# A nanobody interface on a methyltransferase domain-containing protein

The surface covered on the target, a methyltransferase domain-containing protein, is a patchwork of loops, helices and strands in which exposed hydrophobic side chains lie beside charged ones. The binder is a 121-residue nanobody (VHH) that meets it with all three complementarity-determining regions (CDRs) and part of its framework.

Target sequence: MWDERYAASDRVWSAGPNAEVERIVSPWPPGRALDLGAGEGRHAIWLASLGWRVTAVDFSAVGLGKGESEATRRGLAVDWAVADARSWQPSPGVLYDLVLVAYLHLPEDVLGRCRRWLAPGGALVVVGHALRNLTDGVGGPQDPALLHTLDELRAASEDLHVERCEELVRHTEGGDAIDAVLVARRPAA

Starting nanobody: QVQLVESGGGSVQAGGSLRLSCAASGVDPGFDSMGWFRQAPGKQREFVAAIALDDGTTYYADSVKGRFTITRDNAKNTMYLQMDSLKPEDTAVYYCNAYEEDDDGYSYAYWGQGTQVTVSS

Predicted complex (target, then binder):
């Protein structure tokens, strides 16, 4: 039963990065990046291909294992860590030029802690389904606890310079989805 | 709606064995993997073991390699964790979990309520 269905699974990482993440991050000079909630590693692998030094964190050892296999096939190095993203934190003293949280809902207090991991001039980027997607969009989680509000994102980015905090329409084959996007930056030293 | 139910926890002397079970029920969700995490008082929840549902590949935390074995029974939608050579540091609440990732890359995590394992010295 399980084997038959899972043997026919599609590869998620082959789709590349989310388009808005790509648009936001592509112009930035590579540095050290954290992909929090990396799943099968589509963003981590993409960032590594641009020259970023990437740490990818997810609770799924299987997901990260598939990402590691793909990164190895492409000759890319990523630091893969199996952990619960809601309680994980980096080694003392480690700071990131990019902290990416894509399509993973973190509690406001956990997301707020991520700002302490930013290097001077580093950015926190959050992209995921907006709460409004339940009423006005298609797809995505139907559990409101997994969706983002702009108030939550603003609260998590106190003491950062907020460059973007908005809802966006993402066009999909099934119709329009509504995402929330945060880009917030720690002031340069 | 997916439900994960753990069983098989209890108390055992150091060096002993326990077998945990996790039964999955509800709508067929398309899980990519199932596994176990554990949490001791005052510590972070930590990974223990996982099994891929497409090809059966297994993963283990270094602290349990060679002592714990994860297996599955596809006919019963049940996953097992055989825990041998138990140590007091294995004392924790053990959580069954399942994971799936959709085509947009969104992760869905499912957790059981947990089962207590206590290992006396």
């Amino acid at each position: 039963m399980w084997d038959e269905r899972y043997a026919a699974s599609d590869r998620v990482w082959s789709a590349g990065p989310n388009a808005e993440v790509e648009r936001i991050v592509s112009p930035w000079p590579p540095g050290r990046a954290l992909d929090l909630g990396a799943g099968e590693g589509r963003h981590a692998i993409w960032l590594a291909s641009l020259g970023w030094r990437v740490t990818a964190v997810d609770f799924s050892a299987v997901g990260l294992g598939k990402g590691e296999s793909e990164a190895t096939r492409r000759g890319l190095a990523v630091d893969w860590a199996v952990a619960d993203a809601r309680s994980w934190q980096p080694s003392p003293g480690v700071l990131y030029d990019l902290v990416l949280v894509a399509y993973l809902h973190l509690p406001e207090d956990v997301l707020g802690r991520c700002r302490r991991w930013l290097a001077p001039g580093g950015a926190l980027v959050v992209v995921g389904h907006a709460l409004r997607n339940l009423t006005d969009g298609v797809g995505g989680p139907q559990d409101p606890a997994l969706l983002h509000t702009l108030d939550e994102l603003r609260a998590a980015s106190e003491d950062l310079h907020v460059e973007r905090c908005e809802e966006l329409v993402r066009h999909t084959e099934g119709g329009d989805a509504i995402d929330a996007v945060l880009v917030a930056r720690r002031p340069a030293a | 709606q997916v439900q994960l139910v753990e069983s098989g926890g209890g108390s055992v002397q150091a060096g002993g064995s326990l077998r945990l079970s996790c039964a999955a029920s509800g709508v067929d969700p398309g899980f990519d993997s199932m596994g176990w995490f554990r949490q001791a008082p005052g510590k972070q929840r930590e990974f223990v073991a996982a099994i891929a549902l497409d090809d059966g590949t297994t993963y283990y935390a270094d602290s349990v390699k060679g002592r714990f074995t994860i297996t599955r029974d596809n006919a019963k939608n049940t996953m097992y964790l055989q825990m041998d050579s138990l140590k007091p540091e294995d004392t924790a609440v053990y959580y069954c979990n399942a994971y799936e990732e959709d085509d947009d890359g969104y992760s869905y995590a499912y957790w059981g309520q947990g089962t207590q394992v206590t290992v006396s010295s």

Every structure here, and every gain, loss or tie in binding, is computed rather than measured. Numbering is sequential along each chain and follows no antibody scheme. All mutations are in the binder, and each step is compared with the baseline, the best design up to that point.

## Contacts across the three CDRs

Step 1. Following Gly30Asn in CDR1, the target is predicted to be bound about as well as by the baseline. The glycine only grazes target Arg5 and Tyr6, and the asparagine finds no lasting partner. The position appears peripheral, and glycine stays.

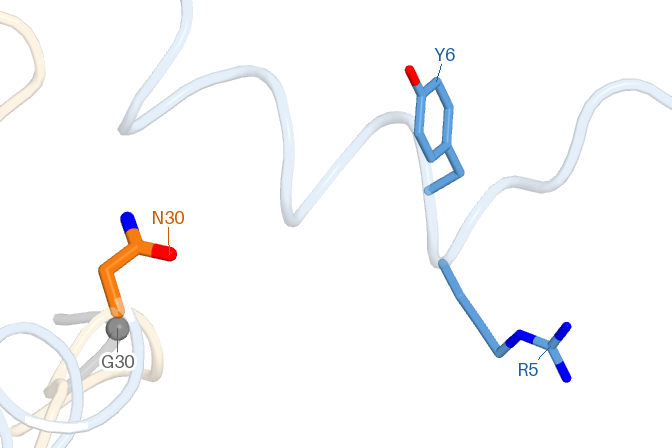
Gly30Asn near target Arg5 and Tyr6, with the old side chain gray, the new one orange and target residues blue. Here and below, any dashes link polar atoms that lie close in one sampled model; some don't hold up in repeat predictions, and the text doesn't count them.

Step 2. With Tyr59Trp in CDR2, modelled binding worsens. The tyrosine lies against target Ala61, Val62 and Gly65, a helical surface of small residues suited to a flat ring. The tryptophan variant cannot be placed reliably, perhaps because its larger ring does not fit there. Tyrosine is retained.

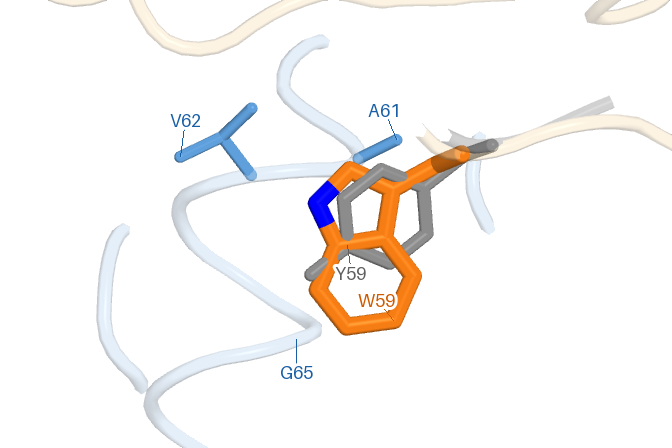
Tyr59Trp with target Ala61, Val62 and Gly65.

Step 3. After Tyr106Gly in CDR3, the nanobody is expected to bind more tightly. The tyrosine rests against target Tyr103, Pro141 and Leu146, whereas glycine only brushes Tyr103. However, binder Ser107 gains a backbone-to-backbone hydrogen bond with that residue, suggesting that removing the ring lets the loop settle closer. This design becomes the baseline.

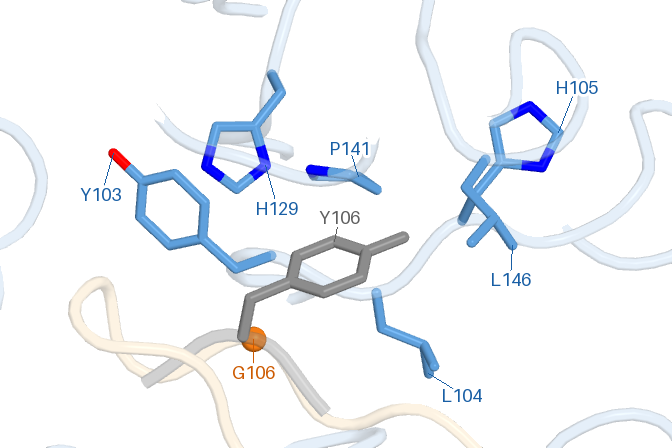
Tyr106Gly with target Tyr103, Pro141 and Leu146.

Step 4. Against this target, Asp54Trp in CDR2 makes for a far worse predicted binder. The aspartate forms a salt bridge with target Lys66. With tryptophan, the nanobody adopts a different pose, the new side chain meeting target Arg86, Leu106 and Pro107 and hydrogen-bonding to the backbone of target His105. These contacts do not appear to compensate for the original arrangement, and the mutation is dropped.

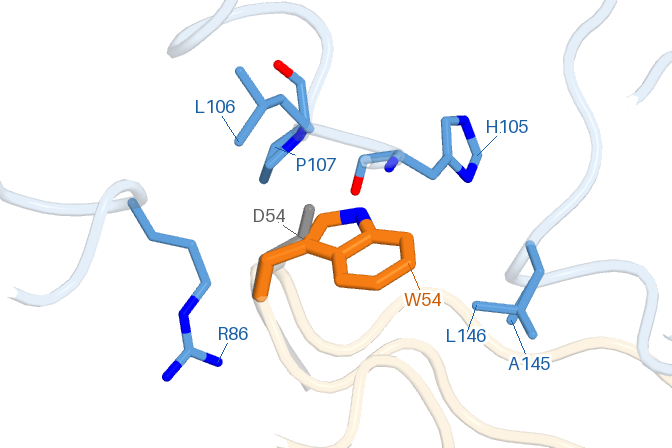
Asp54Trp, with the old binder laid onto the new pose, near target Arg86, His105, Leu106 and Pro107.

## CDR3 and its neighbours

Step 5. CDR3 receives Tyr99Arg, and the computed outcome is an improvement. Like the tyrosine, the arginine lies along target Phe59 and Ser60, but it also forms a salt bridge with target Glu40. Its long chain and charged tip plausibly suit this partly nonpolar, partly acidic site. Binder Asp102 gains a hydrogen bond to target His105, while the Ser107 backbone bond is lost. Arg99 joins the baseline.

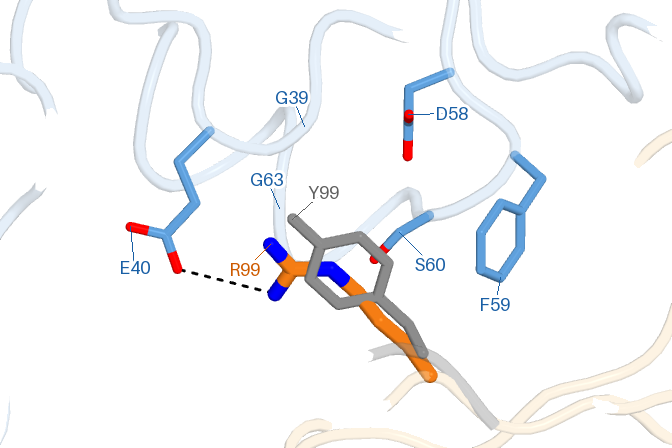
Tyr99Arg with target Glu40, Phe59 and Ser60.

Step 6. Following Ala52Ser in CDR2 with Glu101Arg and Ala109Tyr in CDR3, predicted binding is better than the baseline's. Ser52 keeps the alanine's contact with target Val62. Glu101 sits near the like charge of target Glu40, whereas Arg101 forms a salt bridge with it and a hydrogen bond to target Ser9. Tyr109 preserves contact with target Phe59 and adds a hydrogen bond to target Asp58.

Meanwhile, binder Arg99 and Ser107 lose contact with target Phe59, and Arg99 approaches the positive target Lys66. All three mutations are carried forward, though this step cannot apportion the credit.

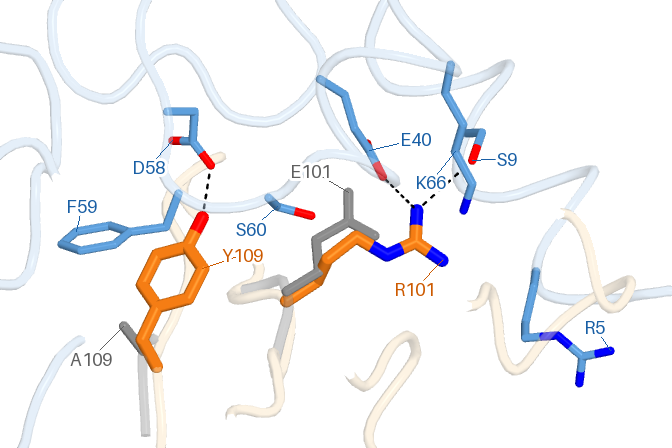
Glu101Arg and Ala109Tyr with target Ser9, Glu40, Asp58 and Phe59.

Step 7. With Gly105Lys in CDR3, modelled binding weakens. The glycine lightly touches target Arg42, and the lysine only skims target Tyr103, His129, Gly139, Gly140 and Arg170. Hydrogen bonds from binder Asp102 to target His105 and from binder Asp104 to target His129 disappear, as does the contact of framework Arg45 with target Asp84. The long side chain seems to unsettle the loop, and glycine stays.

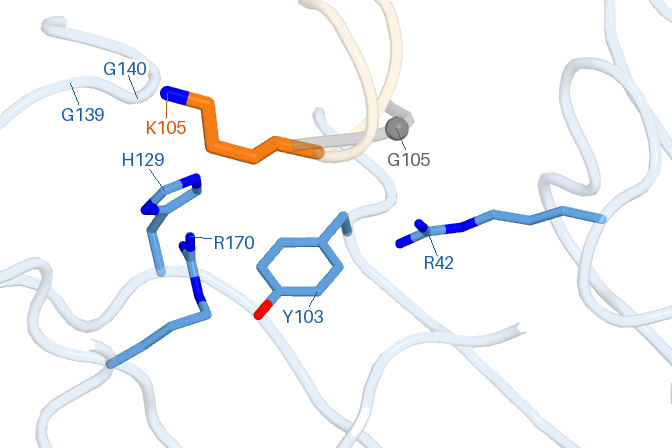
Gly105Lys with target Arg42, Tyr103, His129 and Arg170.

## The helical face and adjoining contacts

Step 8. After Tyr59Asn in CDR2, the nanobody is expected to bind less tightly. Asparagine reaches target Ala61 but no longer covers Val62 or Gly65. Taken with the tryptophan result, this suggests that tyrosine's size and shape match the helix, so it is kept.

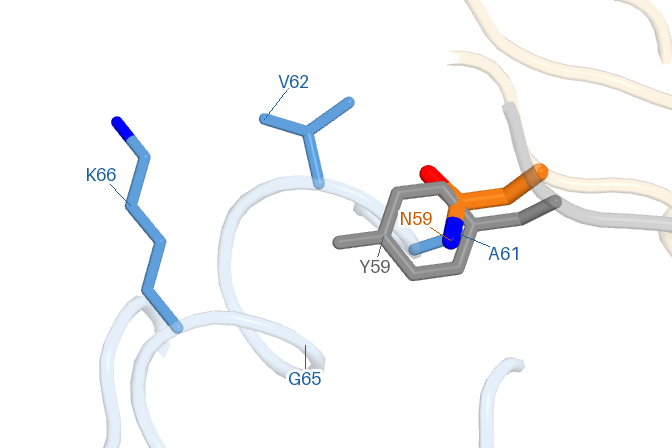
Tyr59Asn with target Ala61, Val62 and Gly65.

Step 9. Ser33Leu in CDR1 makes for a much poorer binder in the predictions. The serine sits against target Val62. Although leucine might seem a natural partner for valine, no dependable pose emerges, possibly because the space admits only a small side chain. The baseline stands.

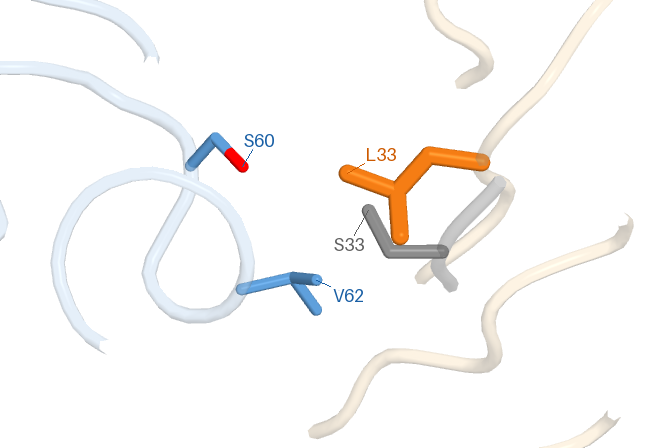
Ser33Leu with target Ser60 and Val62.

Step 10. Ser52Met in CDR2 is combined with Gly106Leu and Tyr109Arg in CDR3, and the computed outcome is a steep decline. In the baseline, Ser52 meets target Val62, Gly106 grazes target Tyr103 and His105, and Tyr109 engages target Asp58 and Phe59. The variant has no reliable placement. Crowding at the two small positions and loss of the ring are both plausible causes, but neither is isolated. None of the mutations is kept.

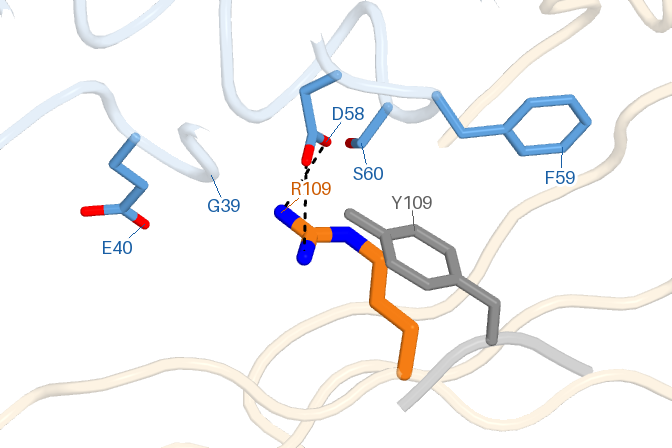
Tyr109Arg with target Glu40, Asp58 and Phe59.

Step 11. Following Asp54Trp in CDR2 with Arg99Tyr and Tyr109Lys in CDR3, predicted binding falls far below the baseline's. The pose shifts, and Trp54 lies against target Tyr6, Asp10 and Arg11 instead of pairing with Lys66. Tyr99 contacts target Phe59 and Ser60 but cannot form the Glu40 salt bridge, while Lys109 touches Phe59 without bonding to target Asp58.

Some contacts appear elsewhere, but framework Gln44 and Arg45 lose their hold on target Ser87 and Asp84. The first two mutations are each disfavoured in earlier single comparisons, although their shares here are unknown. The set is discarded.

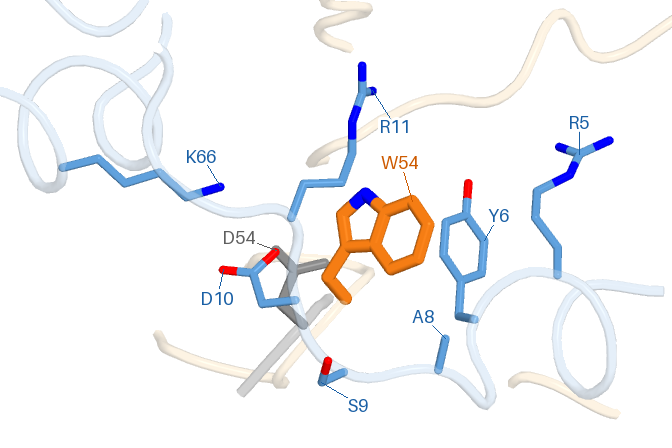
Asp54Trp with target Tyr6, Asp10, Arg11 and Lys66.

Step 12. With Asp54Gln in CDR2, modelled binding holds roughly steady. A hydrogen bond to target Lys66 replaces the salt bridge, and framework Gln44 loses its bond to the backbone of target Ser87. A negative charge thus seems optional here, but the baseline keeps aspartate.

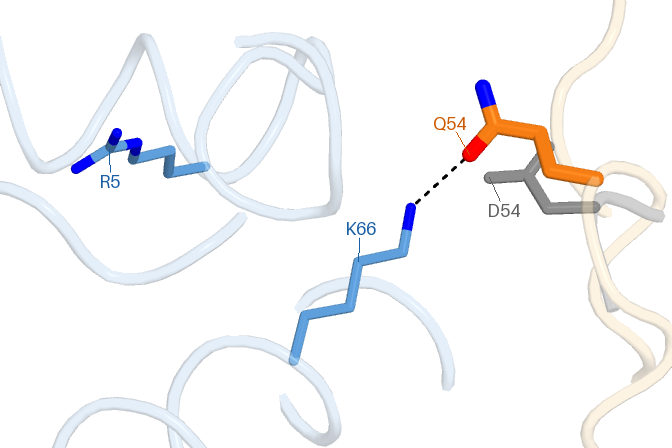
Asp54Gln with target Arg5 and Lys66.

## Charged patches of the target

Step 13. After Ser52Ala in CDR2 with Arg99Glu and Arg101Pro in CDR3, the nanobody is expected to bind less tightly. Ala52 still meets target Val62. Glu99 hydrogen-bonds to target Ser60 but brings negative charge near target Asp58, and Pro101 makes no stable contact. Losing the arginine pairing with target Glu40 is a likely cause, though no single mutation can be blamed. The baseline is unchanged.

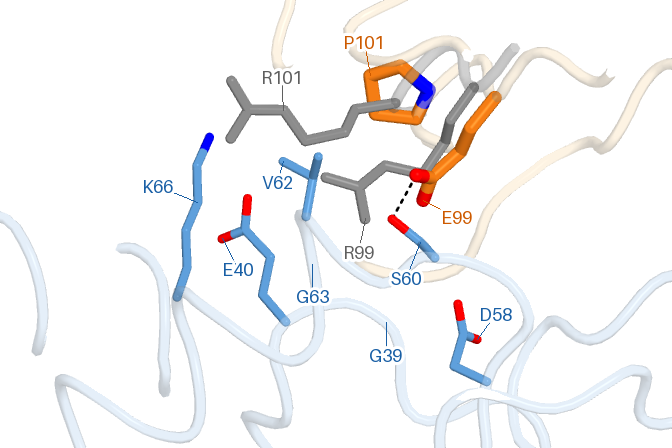
Arg99Glu and Arg101Pro with target Glu40, Asp58 and Ser60.

Step 14. On its own, Arg101Asp in CDR3 makes for a worse predicted binder. The salt bridge to target Glu40 and the hydrogen bond to target Ser9 give way to an acid facing an acid. This supports a preference for positive over negative charge here, and arginine stays.

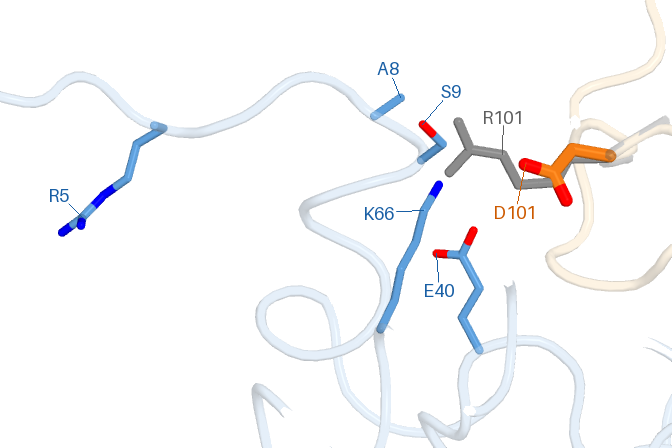
Arg101Asp with target Ser9 and Glu40.

Step 15. CDR3 receives Gly106Arg, and the computed outcome is a large decline. Where glycine only brushes target Tyr103 and His105, arginine presses against Tyr103 and carries positive charge toward target Arg42 and Arg170. Binder Asp102 and Asp104 lose hydrogen bonds to target His105, Arg42 and His129, despite a new contact between framework Trp111 and target Asp84. Since neutral tyrosine also trails glycine, bulk probably matters as well as repulsion. Glycine is retained.

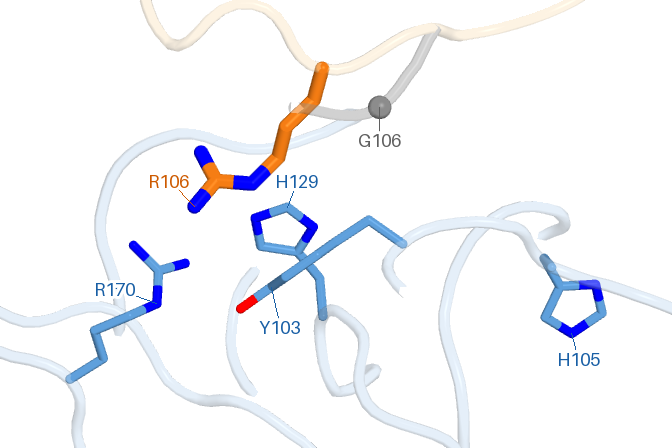
Gly106Arg with target Tyr103, His105, His129 and Arg170.

Step 16. Following Asp54Ala in CDR2, the target is predicted to be bound about as well as by the baseline. Alanine gives up the salt bridge to target Lys66 and forms no steady replacement. That bridge therefore appears to contribute little, and tryptophan's poor showing more likely reflects its bulk. Aspartate remains.

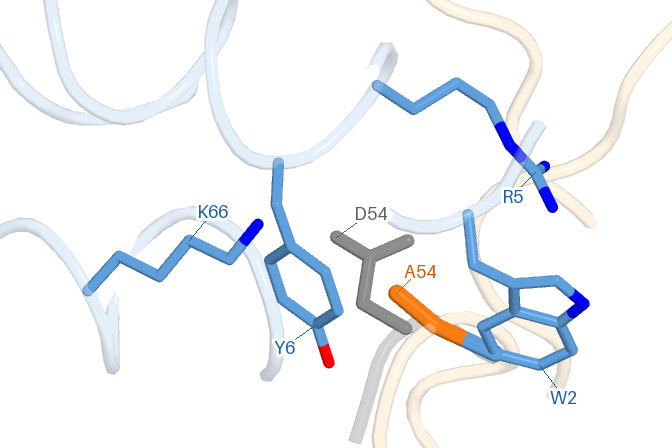
Asp54Ala with target Arg5, Tyr6 and Lys66.

## The complete interface

The best design is that of step 6, carrying Ala52Ser, Tyr99Arg, Glu101Arg, Tyr106Gly and Ala109Tyr. It is predicted to bind far better than the starting nanobody, and its interface is modelled with confidence.

Final nanobody: QVQLVESGGGSVQAGGSLRLSCAASGVDPGFDSMGWFRQAPGKQREFVAAISLDDGTTYYADSVKGRFTITRDNAKNTMYLQMDSLKPEDTAVYYCNARERDDDGGSYYYWGQGTQVTVSS

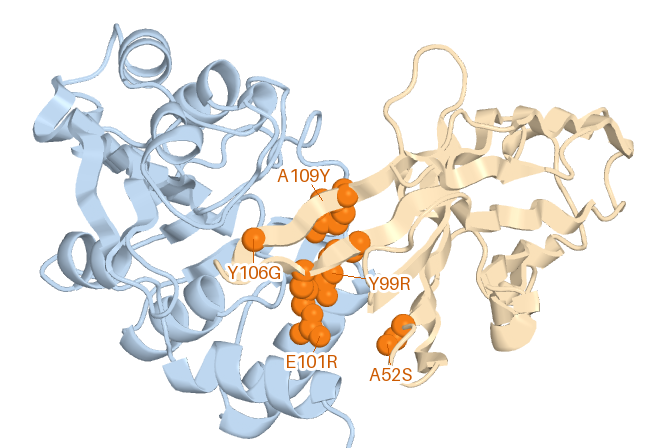
The final complex, with the target pale blue, the binder pale orange and side chains that differ from the start as orange spheres.

The predictions favor arginine at binder positions 99 and 101, facing target Glu40, and tyrosine at position 59, covering the target helix from Ala61 to Gly65. Binder Tyr109 suits target Asp58 and Phe59, although it is never tested alone. Framework Phe37, Phe47 and Trp111 supply further aromatic contact around target Phe59 and Val82, but are not varied.

Elsewhere, the predictions favor small residues: serine at binder position 33 beside target Val62, and glycine at 105 and 106, where CDR3 must apparently leave Asp102 and Asp104 free to bond with the target's histidines. Positions 30 and 54 tolerate modest changes. The features to avoid are acids facing target Glu40, long basic side chains near target Arg42 and Arg170, and bulky residues at binder positions 33, 54 and 106.